# Reading a minibinder interface, one mutation at a time

The starting design is a helical, 64-residue minibinder that sits against the helices and one strand of its target, an ABM domain-containing protein.

Target sequence: MAVKAYLEITMQIPAENRKAAAKVYSDYRKPFLETIPGAESKALLVRDEDVQVLHGFDSIEHAEDYLKSEMFTKHVFPCLKPTWTADPEVRIFSVVG

Starting design: SEEEEAEYLAEQLRKILKKQGFTDEEIEDFLEFMKNIYERNKDELKNGSKGLASYLLSFVKKLQ

Predicted structure:
Amino acid sequence: MAVKAYLEITMQIPAENRKAAAKVYSDYRKPFLETIPGAESKALLVRDEDVQVLHGFDSIEHAEDYLKSEMFTKHVFPCLKPTWTADPEVRIFSVVG
Amino acid sequence: SEEEEAEYLAEQLRKILKKQGFTDEEIEDFLEFMKNIYERNKDELKNGSKGLASYLLSFVKKLQ
């Protein structure tokens, strides 16, 4: 399936919390790819200033549905919330070309 | 009004999340997150052109 949408969740995570955030990412990467409708890719992007989970989906609708899913609402969000120091930036993109 | 509908639906979401075991603080954190997603992405969201109330309704339907 081709990626037609990206969901970017960018978080301000201080160095002492990076390991905990990375663990949440790695615990849920395989279940995300195997069970979330339309899920095509997932990457953890890091730099000194911030951390981003970049999710590829086959549609905008499936990206929206993930944010409403049990996995995100009951597991991923609550586990990540303690690691960040500011509200995350959430951006949804359509892929052009 | 749009604001009244959004507050009603936010209250429904609080009840749903409370039943699922979230604390009051966790619920308010998640509601703020949902509102920020809507505001940041409303031009891209399927329900974005219809307003915050429509966006919150979609969560109510999914999480019930």

The binder's second helix sets F30, F33 and I37 on a largely nonpolar patch that includes target L67, F72, F77 and V90, while its third helix lies by target K68 and T73. All structures and binding outcomes here are predictions, with no experimental measurements behind them.

Each step mutates the current lead, initially the starting design. A mutation is carried forward only if it improves the ranking.

## Step 1: E32R

Q: Binder E32, on the second helix, lies near the similarly charged target D87. What does E32R do?

A: Predicted affinity increases sharply, and this variant becomes the current lead. R32 rests against target D87 and forms a salt bridge with it. Turning repulsion into attraction probably outweighs having the target's positive K81 nearby.

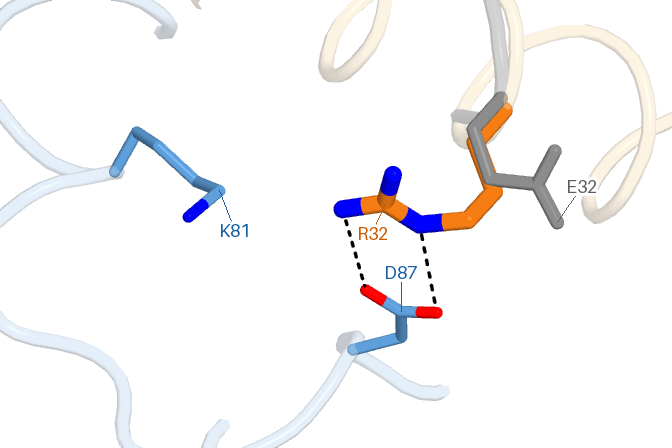
E32R beside target K81 and D87, with the old side chain gray, the new one orange and target residues blue. Throughout, dashed lines are the polar contacts of just the one model drawn; some don't hold up in repeat predictions, and the text doesn't count them.

## Step 2: F33W

Q: Binder F33 nestles among target L67, F72, F77, P88 and V90. How does F33W compare?

A: It ranks far lower. Tryptophan touches the same residues, while binder D29 loses contact with target F77. The larger ring may crowd a site that phenylalanine already fills.

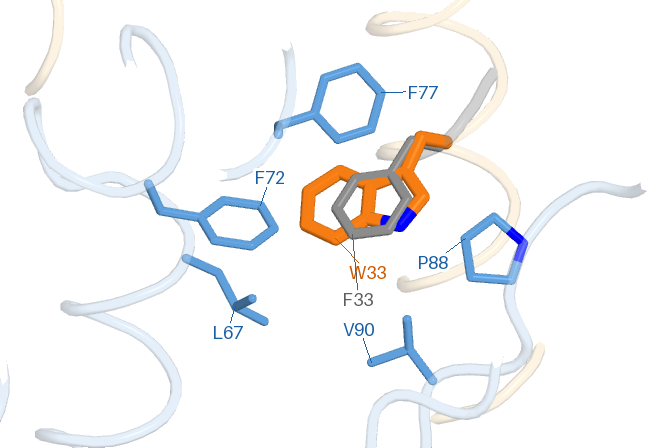
F33W among target L67, F72, F77, P88 and V90.

## Step 3: N41G

Q: Binder N41, on the second helix, hydrogen-bonds to the backbone of target V90 and I92 and touches R91 and I92. What follows from N41G?

A: Computed binding goes down steeply. Glycine holds no lasting contact, and binder L45 and K46 let go of target E64. The amide likely anchors this region to the target strand.

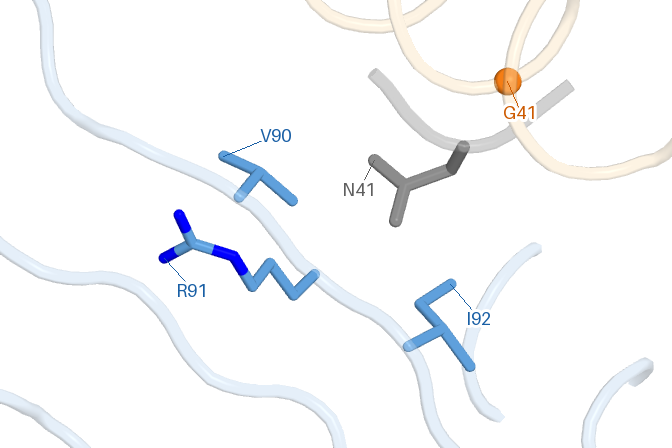
N41G next to target V90, R91 and I92.

## Step 4: F30L

Q: Binder F30 lies against target T73 and F77. Where does F30L rank?

A: It ranks higher and joins E32R in the current lead. Leucine keeps those partners. Binder F22 trades target P78 for T73, and binder K62 gains a salt bridge to target D65. A somewhat smaller hydrophobic side chain may let the helices settle better.

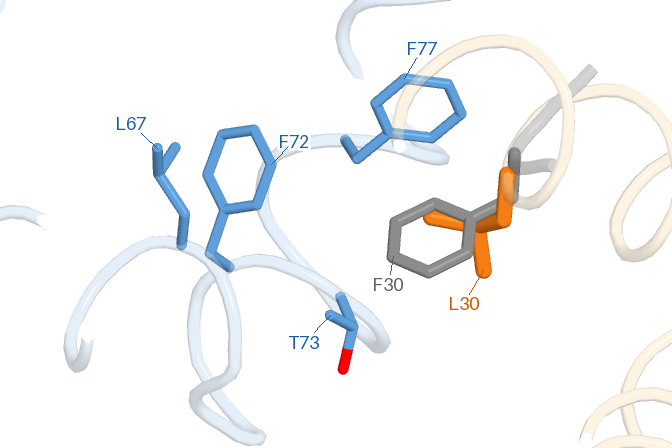
F30L with target L67, F72, T73 and F77.

## Step 5: R40Q

Q: Binder R40, on the second helix, forms a salt bridge with target E89. What happens with R40Q?

A: The ranking is essentially unchanged, so R40 stays. Glutamine hydrogen-bonds to the backbone of target V90, which may offset the lost charge pair.

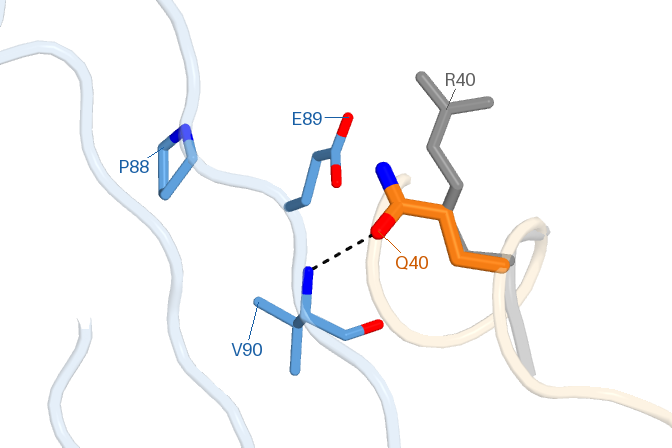
R40Q near target P88, E89 and V90.

## Step 6: L45Y

Q: Binder L45, in the loop after the second helix, leans on target E64. How does L45Y fare?

A: It scores far below the current lead. Tyrosine touches target E64 and also I92, so the contacts alone do not explain the drop. Its bulk or polar tip may suit this spot poorly.

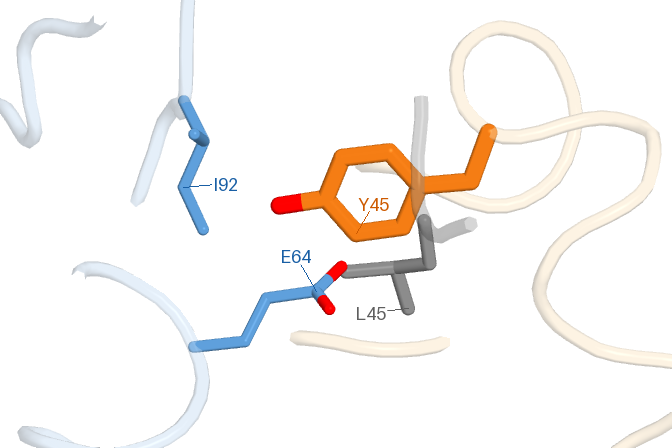
L45Y beside target E64 and I92.

## Step 7: E44W

Q: Binder E44, at the end of the second helix, only grazes target I60 and I92. What is the effect of E44W?

A: Predicted affinity decreases greatly. Tryptophan merely brushes target E64 and I92, and the contacts offer no clear cause. One possibility is the cost of leaving a large ring exposed in place of a well-hydrated charge.

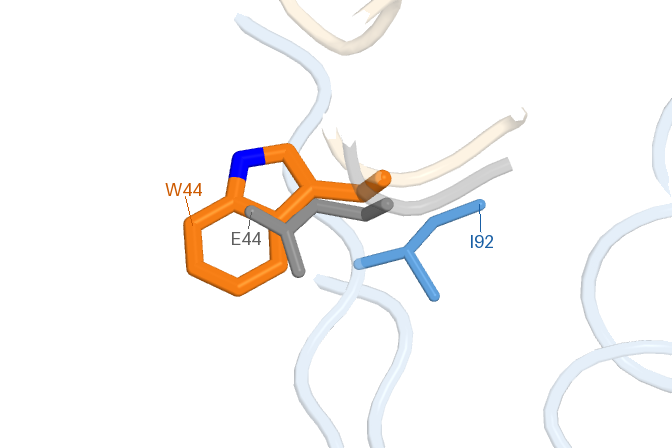
E44W near target I92.

## Step 8: S58Y

Q: Binder S58, on the third helix, touches target K68 and hydrogen-bonds to it. How does S58Y compare?

A: The variant ranks much worse. Tyrosine still touches target K68 but hydrogen-bonds to D65 instead, and the backbone of binder N47 gains a hydrogen bond to target E64. Making room for the ring may strain the fit, though the contacts do not show this.

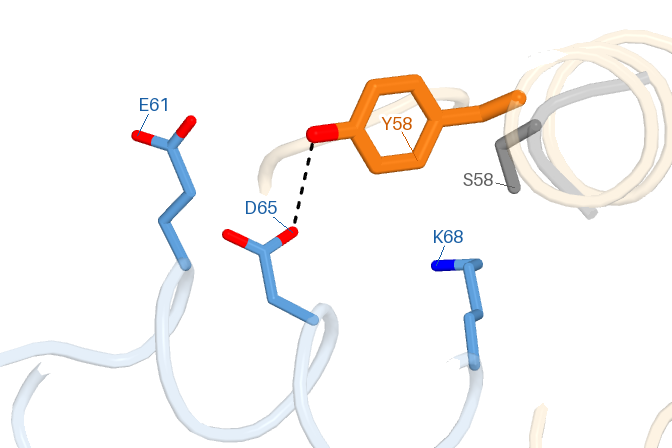
S58Y with target E61, D65 and K68.

## Step 9: N41L

Q: Binder N41 hydrogen-bonds to the target backbone at V90 and I92 and rests against I92. What does N41L do?

A: Computed binding goes down. Leucine touches target V90 and I92, but its side chain cannot hydrogen-bond, and contacts shift elsewhere. Together with N41G, this suggests that filling the space only partly replaces the amide.

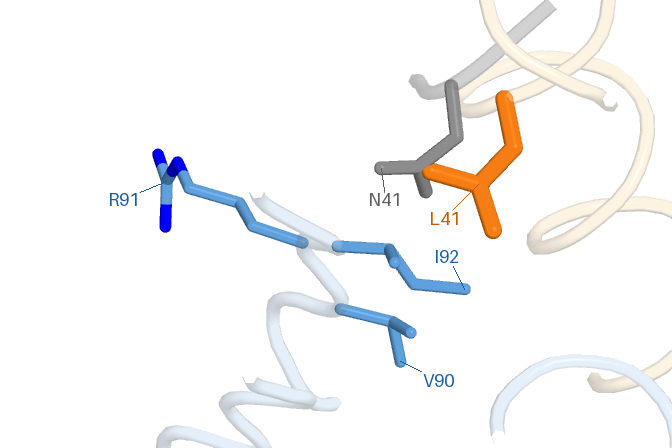
N41L alongside target V90, R91 and I92.

## Step 10: L63N

Q: Binder L63, late in the third helix, makes only glancing contact with target K68 and T73. Where does L63N land?

A: It scores below the current lead. Asparagine just skims target K68, a change too small to explain much. Leucine favors helices more than asparagine does, so the cost may lie in the binder's own fold.

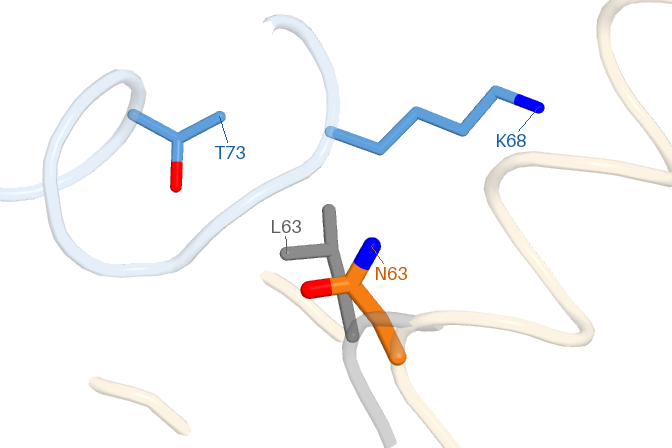
L63N near target K68 and T73.

## Step 11: L45E

Q: Binder L45 rests on target E64. What happens when L45E puts glutamate in this loop?

A: There is a large decrease in predicted affinity. Glutamate finds no stable partner, and binder N41 loses its hydrogen bonds to target V90 and I92. Losing leucine's fit, compounded by repulsion from target E64, probably unsettles the region.

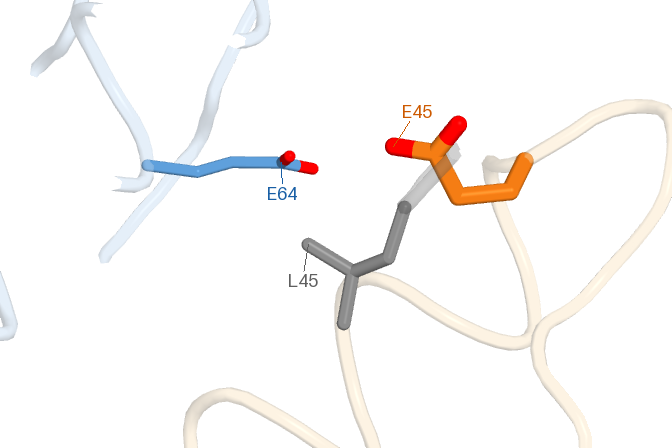
L45E by target E64, with the old binder laid onto the new pose.

## Step 12: L63G

Q: Binder L63 lightly touches target K68 and T73. How does L63G fare?

A: It ranks lower. Glycine has no persistent contact with the target. Like asparagine, it is a poor helix former, so leucine may serve mainly to support the third helix.

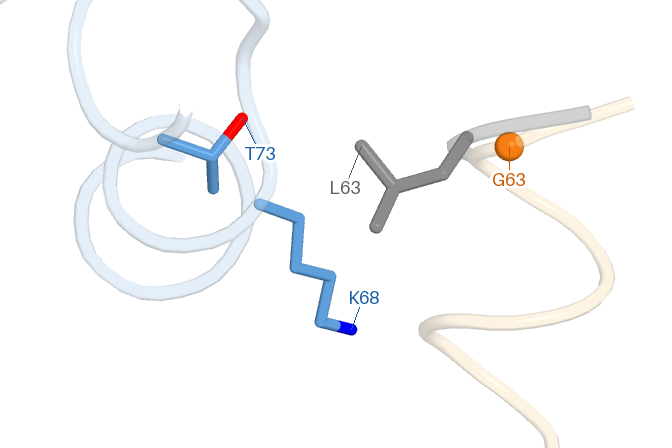
L63G with target K68 and T73.

## Step 13: L30T

Q: Binder L30, on the second helix, contacts target T73 and F77. What follows from L30T?

A: Computed binding goes down markedly. Threonine scarcely reaches target F77, and binder F22 slips from target T73 back to P78. This side chain seems too short, and perhaps too polar, for the patch.

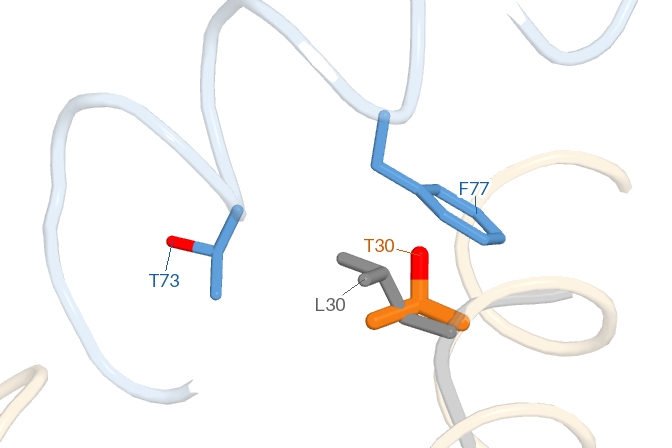
L30T beside target T73 and F77.

## Step 14: L30A

Q: With binder L30 still against target T73 and F77, what does L30A do?

A: This variant ranks far worse than the current lead. Alanine only grazes target F77, and binder F22, D29 and F33 lose contact with target T73, F77 and L67, respectively. Since alanine is nonpolar, size looks decisive, with leucine fitting between the small residues and phenylalanine.

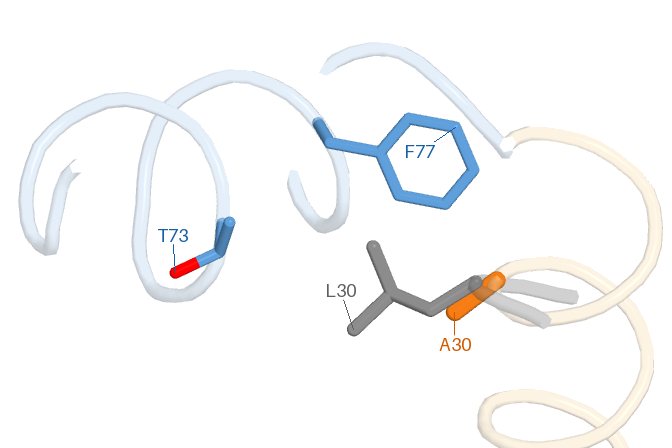
L30A beside target T73 and F77.

## Step 15: K46R

Q: Binder K46, in the loop, hydrogen-bonds through its backbone to target E64. How does K46R compare?

A: Predicted affinity holds roughly steady, and K46 stays. Arginine keeps the backbone bond, touches target E61 and forms salt bridges with E64 and D65. However, it also nears the target's positive K68, and binder K62 loses its bridge to target D65, so gains and losses may cancel.

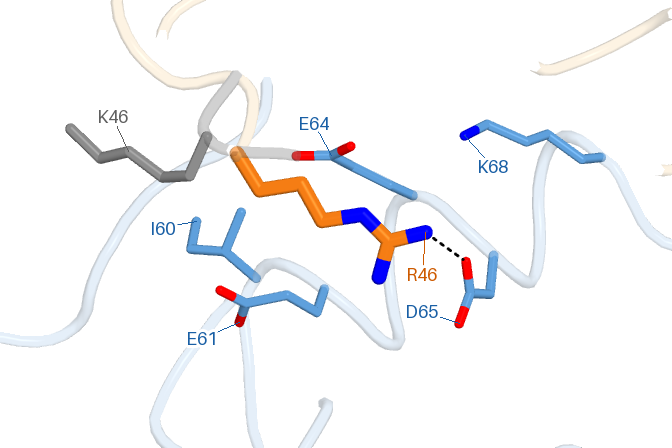
K46R among target I60, E61, E64, D65 and K68.

## Step 16: L45R

Q: Binder L45 sits against the acidic target E64. Where does L45R rank?

A: It ranks much lower. Arginine forms a salt bridge with target E64, but binder N41 loses its hydrogen bond to target I92. Taken with tyrosine and glutamate, this suggests that a compact, nonpolar shape matters more here than charge pairing.

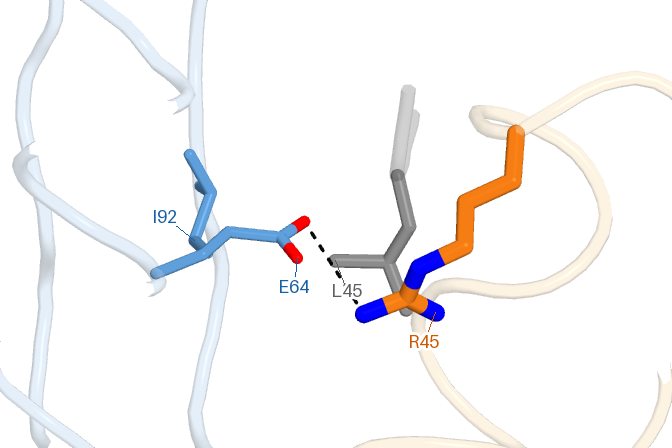
L45R next to target E64 and I92.

## Step 17: R40M

Q: Binder R40 pairs its charge with target E89. What is the effect of R40M?

A: It scores about level with the current lead and is not kept. Methionine lies along target E89 and V90, while binder K62 loses its bridge to target D65. As with glutamine, other contacts seem able to stand in for arginine's salt bridge.

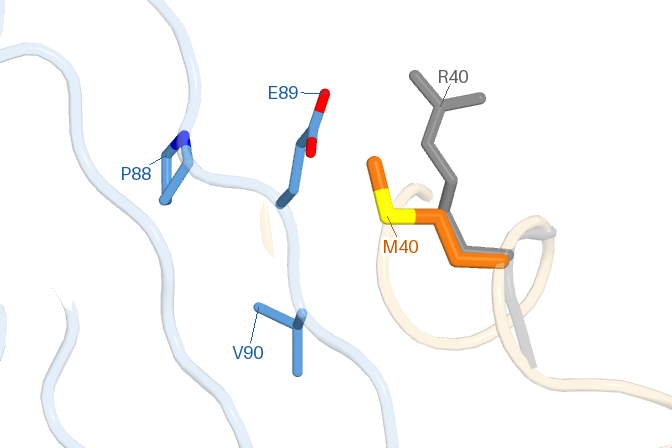
R40M near target P88, E89 and V90.

## Step 18: F59W

Q: Binder F59, on the third helix, rests against target K68. What happens with F59W?

A: Computed binding goes up, and the mutation is kept. Tryptophan spans target L67, K68 and T73. Its broader coverage probably outweighs the loss of binder I37's contact with target L67 and binder S58's hydrogen bond to target K68.

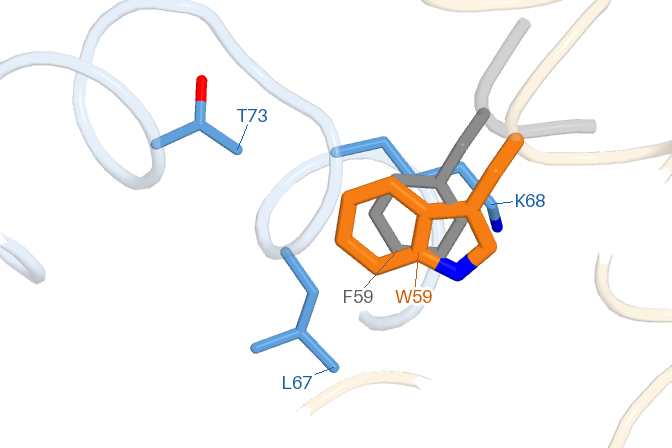
F59W with target L67, K68 and T73.

## What this target wants from a binder

The best design combines E32R, F30L and F59W. It ranks far higher than the start, and its interface is predicted with confidence.

Final design: SEEEEAEYLAEQLRKILKKQGFTDEEIEDLLRFMKNIYERNKDELKNGSKGLASYLLSWVKKLQ

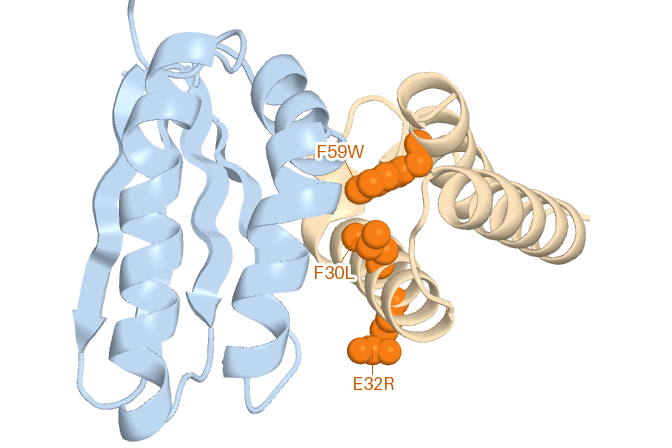
The final complex, with the target pale blue, the binder pale orange and side chains that differ from the start as orange spheres.

The predictions favor a hydrophobic center with carefully sized side chains: leucine at binder position 30 against target T73 and F77, phenylalanine at 33 in the patch around target F72, and tryptophan at 59 across target L67, K68 and T73. Binder F22 and I37 add contacts, though neither is varied here.

Around that center, they favor arginine at binder position 32 opposite target D87, asparagine at 41 to hydrogen-bond with the target strand's backbone, and leucine at 45 against target E64. Position 40 accepts arginine, glutamine or methionine, and 46 accepts lysine or arginine.

On the binder, the predictions argue against small residues at 30, tryptophan at 33 or 44, tyrosine at 58, removing the amide at 41, tyrosine or charged residues at 45, and poor helix formers at 63. An added contact or salt bridge does not by itself raise predicted affinity, so each needs weighing against what it displaces.